Student: The target is dynactin subunit 5 from Dothideomycetes: MSRPTARKAAPKGEYIETDSGNKVSRRSAITGTANITLGGRTVIMADVVLRGDLHPTRAVPSSSGKEVTPTSISIGRCTVISTGSVIKPPSRISRGQTHYYPMKIGDNVFVGPNCTISAISISSHVHIGANVTIHPFALIKENVKILPNTVVPANMVISSGSVVGGRPARIVGEVGEGWGVSGGGAGTGLGVGGGSEEKWVEGGDLRELVRSIK

The starting design is a 71-residue minibinder: GEEEKFLEFIGKNEFVKKNFDELMDKLAEKFGPEKPMEKIMEFMRRNGLSFDDMKYQIAYMPMDVLANMIQ

Predicted complex (target, then binder):
Amino acid sequence: MSRPTARKAAPKGEYIETDSGNKVSRRSAITGTANITLGGRTVIMADVVLRGDLHPTRAVPSSSGKEVTPTSISIGRCTVISTGSVIKPPSRISRGQTHYYPMKIGDNVFVGPNCTISAISISSHVHIGANVTIHPFALIKENVKILPNTVVPANMVISSGSVVGGRPARIVGEVGEGWGVSGGGAGTGLGVGGGSEEKWVEGGDLRELVRSIK
Amino acid sequence: GEEEKFLEFIGKNEFVKKNFDELMDKLAEKFGPEKPMEKIMEFMRRNGLSFDDMKYQIAYMPMDVLANMIQ
Repeated sequence: MSRPTARKAAPKGEYIETDSGNKVSRRSAITGTANITLGGRTVIMADVVLRGDLHPTRAVPSSSGKEVTPTSISIGRCTVISTGSVIKPPSRISRGQTHYYPMKIGDNVFVGPNCTISAISISSHVHIGANVTIHPFALIKENVKILPNTVVPANMVISSGSVVGGRPARIVGEVGEGWGVSGGGAGTGLGVGGGSEEKWVEGGDLRELVRSIK
Repeated sequence: GEEEKFLEFIGKNEFVKKNFDELMDKLAEKFGPEKPMEKIMEFMRRNGLSFDDMKYQIAYMPMDVLANMIQ
């Protein structure tokens, strides 16, 4: 991932678009850009804070087996980080010193506004509502819905297909077989009488949502 | 199979092997010396985790945190 560069020629709107199709708000606060990876077609909205400066201090193996210093924050493709949210690597204190660990956010993840996220891993097709706090080292599997105003405690594992809510978070249900699949209802943009309305659903492919954000 | 490939991955990197050995030691302390791999497999099944997921966790998490999450 590269740091958002100076604007491409004559941008007209809020977002700077990278070569891989990421849209990064001019009003976002991204630090440590050398340590952040965006997968492409990913949106970083206004007032989002990415703390890439909080990086791990030791090399670890890559998928190829070679030792590399991992990125601080890895965000996948077609993921949307909504206004005011803070993405901050998990940390712990050891011998009076703070140590940071790499965090990974998958593809097609929707993060609602004003969240604070320090998960170690968030898998794909996760929908996170507004005003959610995710404490360090939480592990969130794919196809999870986190209700608004939820506080996910440190180290919590949220298994695939869960709906969680509350302060502290509890499993309150499961996503249905229609998770990520467009319904036929009015107002979704893909239902009867659709039109110019948005063509995305919670847990689904967010390409159309990303395309619509300008 | 997949378990063999997982163990080969663990063995290729000294840091990852130290982490894995630490995890195994902590799990052996919790559950008995013959149980650690069984507990890892149960944790994976319960949470829908693959061996690739476990590679990530062993490489990138503190092992005391991971051991506490297992059971």

Tutor: All the structures and binding outcomes here are computed predictions, and none has been measured.

Student: The first round tries N13S. For binding to the target, is it an upgrade or a downgrade?

Tutor: Neither; it is predicted to be a sideways move. Asn13, in a binder loop, rests against the target's Pro61 and Glu67 and hydrogen-bonds to the latter. The shorter serine only grazes Pro61, while binder Tyr56 gains a hydrogen bond to the backbone of target Pro102. The lost contacts may be minor or compensated. The starting design remains our reference.

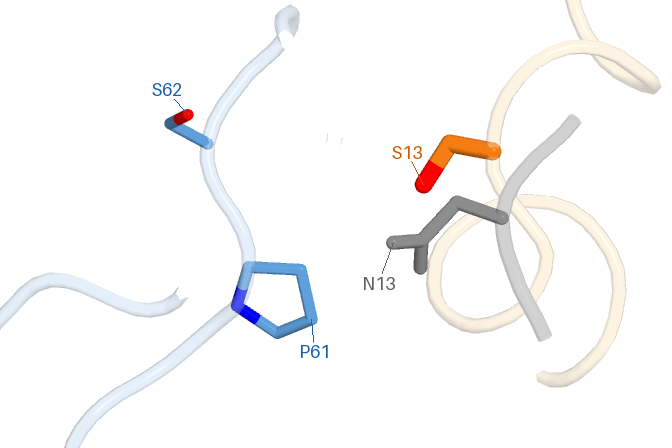
N13S near target Pro61 and Ser62, with the old binder laid onto the new pose, the old side chain gray, the new one orange and target residues blue. Throughout, dashed lines are the polar contacts of just the one model drawn; some don't hold up in repeat predictions, and the text doesn't count them.

Student: Does F15P leave binding intact?

Tutor: Yes, predicted binding is essentially untouched. Phe15, in the binder's second helix, lies against target Arg58 and Val60, whereas proline makes no lasting contact. The ring seems dispensable in this design, and the reference stays.

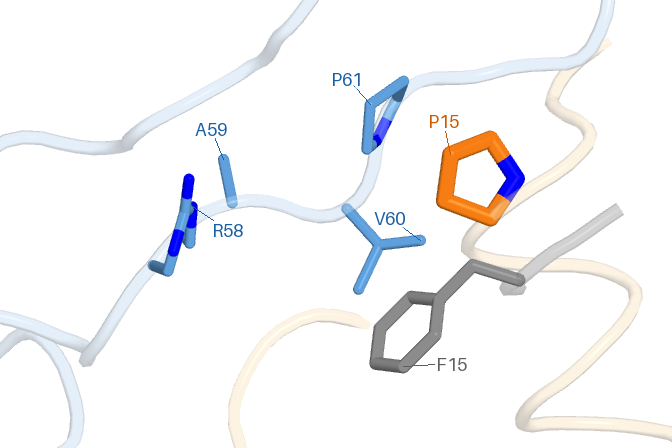
F15P with target Arg58, Ala59, Val60 and Pro61.

Student: Is the Y56K variant a stronger binder than the reference?

Tutor: No, it is predicted to be weaker, and is dropped. Tyr56, in the binder's fourth helix, leans on target Lys104 and hydrogen-bonds to the backbone of target Ile120. The variant cannot be placed reliably, so its contacts are unknown. Losing the ring and bringing a positive charge near Lys104 could both hurt.

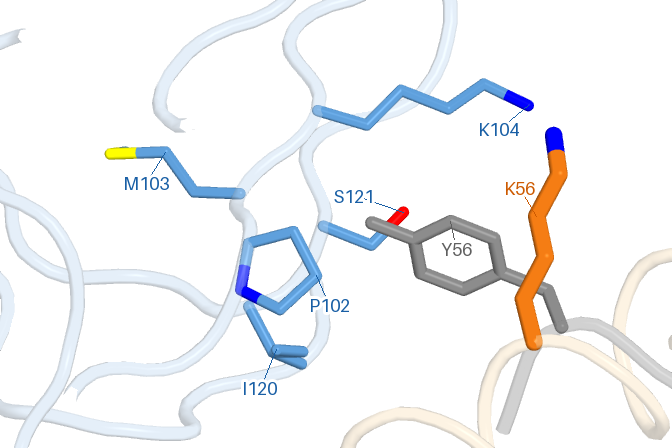
Y56K laid onto the earlier design's pose, with target residues including Pro102, Lys104 and Ile120.

Student: Would R46H be expected to raise or lower binding?

Tutor: Neither; it would likely leave binding unchanged. Arginine and histidine alike only brush target Ser159 from the binder's third helix. Binder Asn47 gains a hydrogen bond to that serine, and binder Tyr56 one to the backbone of target Pro102, but they bring no evident benefit, and the substitution is not kept.

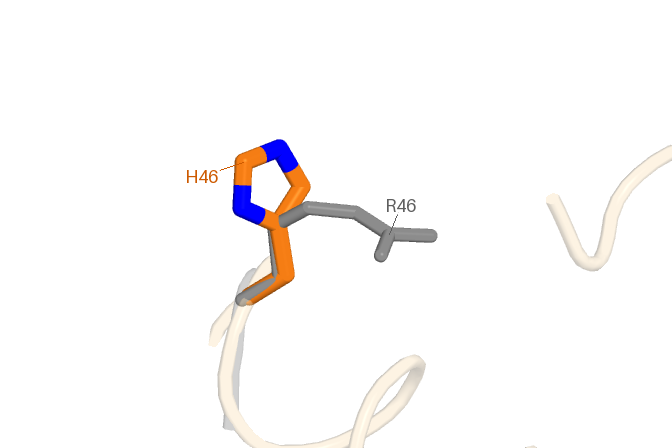
R46H, with no target residue close enough to draw.

Student: Is F9H an upgrade or a downgrade?

Tutor: Neither, by the prediction, so the reference holds. Phe9, in the binder's first helix, touches target Pro61, and histidine gives up that contact, which suggests it contributes little.

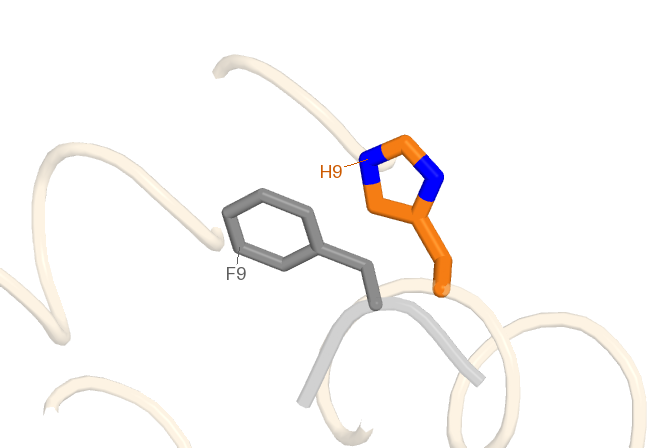
F9H, with the old binder laid onto the new pose and no target residue near enough to draw.

Student: Does M69L leave binding intact?

Tutor: No, it impairs predicted binding, so methionine stays. Met69, in the binder's fifth helix, sits against target Asn155. Leucine is also hydrophobic, but being shorter and branched it may fit less well than flexible methionine. That is tentative, because the variant's placement on the target is uncertain.

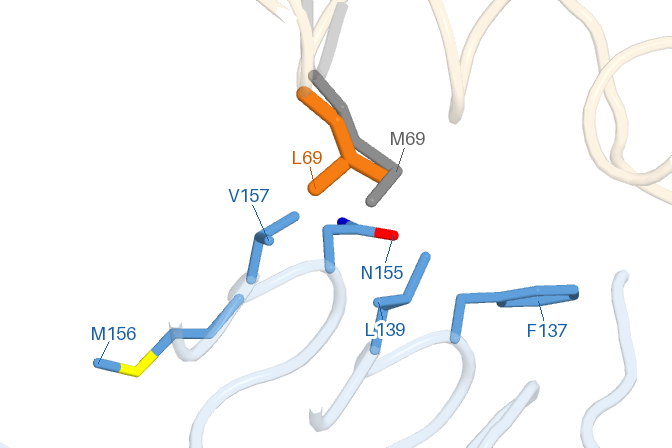
M69L with target residues including Phe137, Asn155 and Val157.

Student: Does the D64Y variant bind more strongly than the reference?

Tutor: No, it is modelled as weaker and set aside. Asp64, also in the binder's fifth helix, forms a salt bridge with target Arg92. No dependable bound arrangement emerges with tyrosine, which is neutral and much larger. The lost charge pair is a plausible cause, though bulk could matter too.

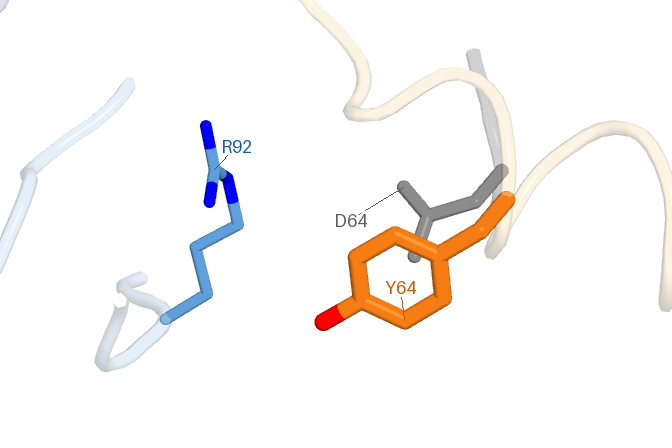
D64Y with target Arg92.

Student: Relative to the reference, would A59K be expected to raise or lower binding?

Tutor: Raise it, most likely, and by a large margin. Ala59, in the binder's fourth helix, hardly reaches target Val60 and Pro61, while lysine settles against Val60. The hydrocarbon stretch of lysine can cover a nonpolar side chain, although this contact alone may not explain so large a gain. The variant becomes the reference.

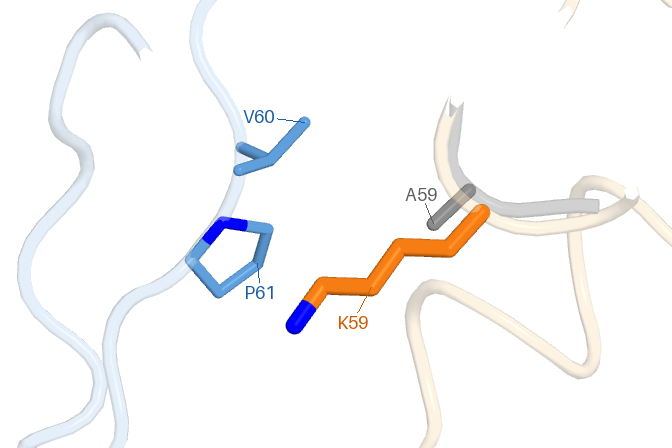
A59K with target Val60 and Pro61.

Student: On that new reference, is Q57L an upgrade or a downgrade?

Tutor: A predicted upgrade. At this position in the binder's fourth helix, both glutamine and leucine meet target Leu139. Replacing a polar amide with hydrocarbon probably gives that hydrophobic residue a better-matched partner. Q57L is carried forward with A59K.

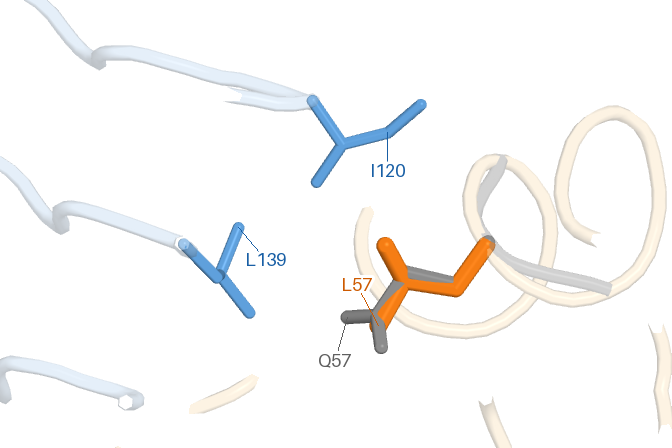
Q57L with target Ile120 and Leu139.

Student: Does I58F leave binding intact?

Tutor: Yes, and it improves computed binding. Neither isoleucine nor phenylalanine keeps in contact with the target from this spot in the fourth helix, and binder Met61 loses its contact with target Ile120, so the contacts don't explain the gain. The ring might help the binder's internal packing. I58F joins the reference.

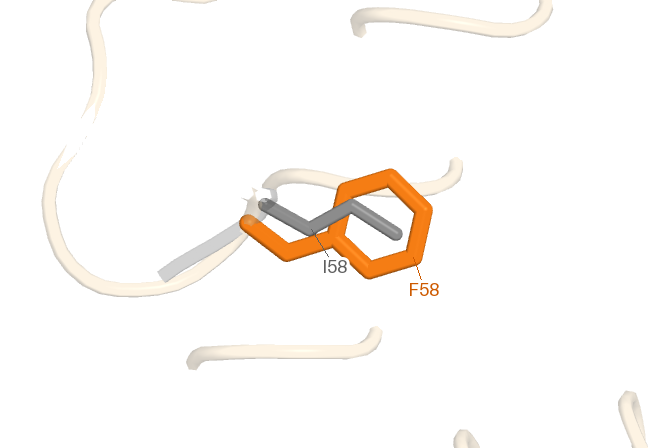
I58F, with no target residue close enough to draw.

Student: Is the N19Q variant a stronger binder than this reference?

Tutor: No, it is predicted to be equivalent, and is not kept. Asn19, in the binder's second helix, has no persistent target contact, and the longer glutamine just skims target Arg58. Binder Lys59 also loses its contact with target Val60 at no apparent cost, another reason to doubt that this contact fully explains A59K.

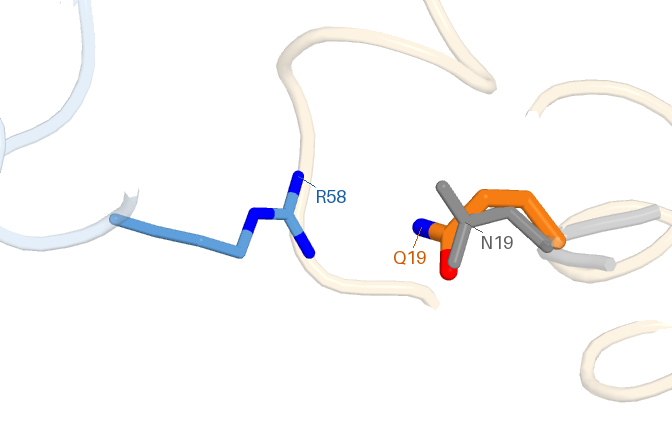
N19Q with target Arg58.

Student: Would F15E be expected to raise or lower binding?

Tutor: Lower it, most likely, so Phe15 stays. In the current reference it rests on target Val60 and Pro61, while glutamate holds no contact. Binder Lys59 and Tyr60 both come away from Val60, and Tyr60 from target Pro70 too. Binder Tyr56 gains hydrogen bonds to the target backbone at Pro102 and Lys104, and binder Leu57 reaches target Ile120, but these evidently don't compensate.

Student: Why would that differ from the proline round?

Tutor: Proline also removes the ring, so the trouble may be a charge that unsettles the nonpolar packing around target Val60. But the two substitutions are made on different references, and the ring may matter more now.

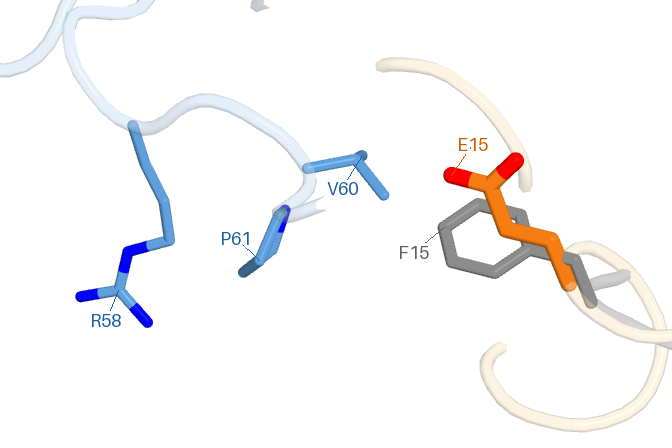
F15E with target Arg58, Val60 and Pro61.

Student: Is D53Q an upgrade or a downgrade?

Tutor: A downgrade in predicted binding, and it is discarded. Asp53, in the binder's fourth helix, makes a salt bridge with target Lys141. Glutamine lies against that lysine and hydrogen-bonds to it and to target Glu142. The backbones of binder Gly48 and Met61 also gain hydrogen bonds to target Lys141 and Arg58, respectively. The charge pair appears to be worth more than these additions.

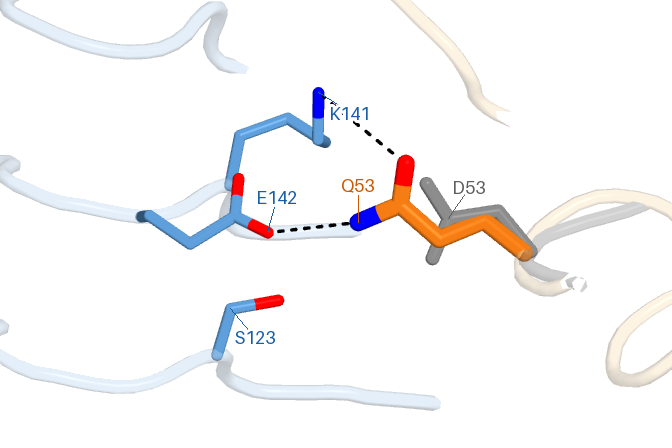
D53Q with target Ser123, Lys141 and Glu142.

Student: Does Y60W leave binding intact?

Tutor: No, it is expected to impair binding, so the reference stands. Tyr60, in the binder's fourth helix, nestles among target Val60, Pro70 and Pro102. Tryptophan keeps the prolines but loses the valine, while binder Met61 regains target Ile120. The larger ring system probably fits this site less well.

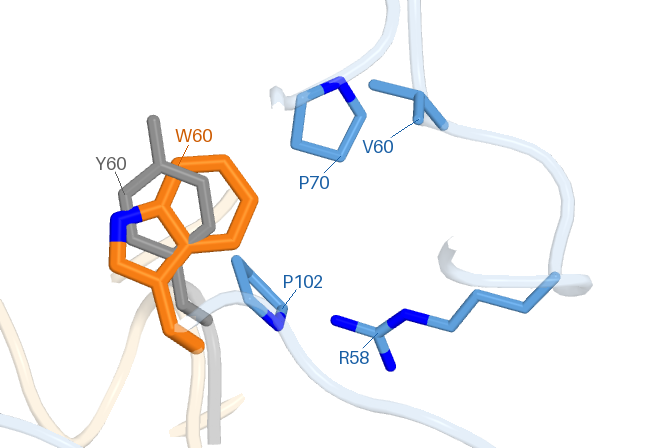
Y60W with target Arg58, Val60, Pro70 and Pro102.

Student: Is the Y60F variant a stronger binder than the reference?

Tutor: No, it is modelled as equivalent, and tyrosine is retained. Phenylalanine keeps the contacts with target Val60, Pro70 and Pro102, although binder Lys59 slips off Val60. Together with the tryptophan round, this suggests that ring size and shape matter more than the hydroxyl.

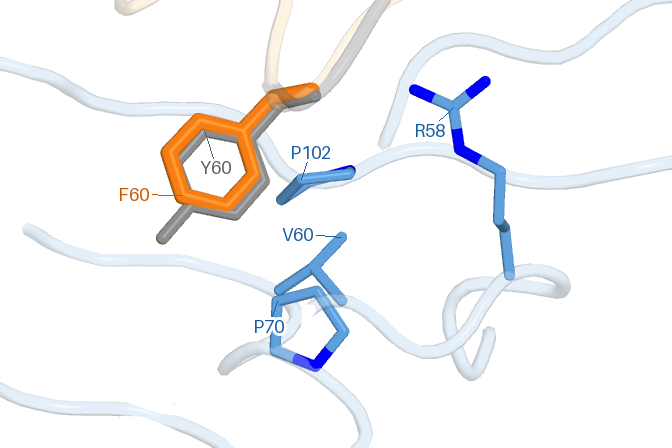
Y60F with target Arg58, Val60, Pro70 and Pro102.

Student: Which design comes out best overall?

Tutor: The one carrying Q57L, I58F and A59K. It is predicted to bind far better than the start, with a confidently modelled interface: GEEEKFLEFIGKNEFVKKNFDELMDKLAEKFGPEKPMEKIMEFMRRNGLSFDDMKYLFKYMPMDVLANMIQ

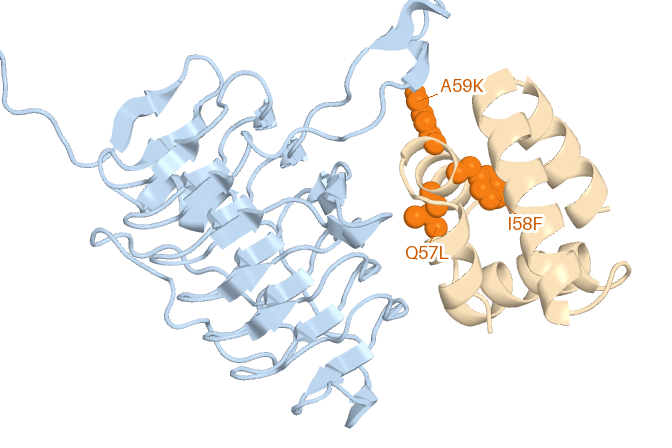
The whole final complex, with the target pale blue, the binder pale orange and the side chains that differ from the start as orange spheres.

Student: So what does this target want from a binder?

Tutor: The predictions favor an interface carried mainly by the binder's fourth and fifth helices. They favor acidic residues at binder positions 53 and 64, facing target Lys141 and Arg92. Between them, they favor the binder's Tyr56 against target Lys104, its hydrophobic Leu57 against target Leu139, and tyrosine or phenylalanine at its position 60 among target Val60, Pro70 and Pro102. Binder Met69 is preferred beside target Asn155, and binder Phe58 and Lys59 help for less certain reasons. Binder Met61, Pro62 and Val65 cover target Phe137, and binder Phe43 and Asn47 meet target Val157, though no round tests those positions.

Binder positions 9, 13, 19 and 46 tolerate the substitutions tried. The changes to avoid, according to the predictions, are replacing the aspartates with glutamine at 53 or tyrosine at 64, and introducing glutamate at 15, lysine at 56, tryptophan at 60 or leucine at 69.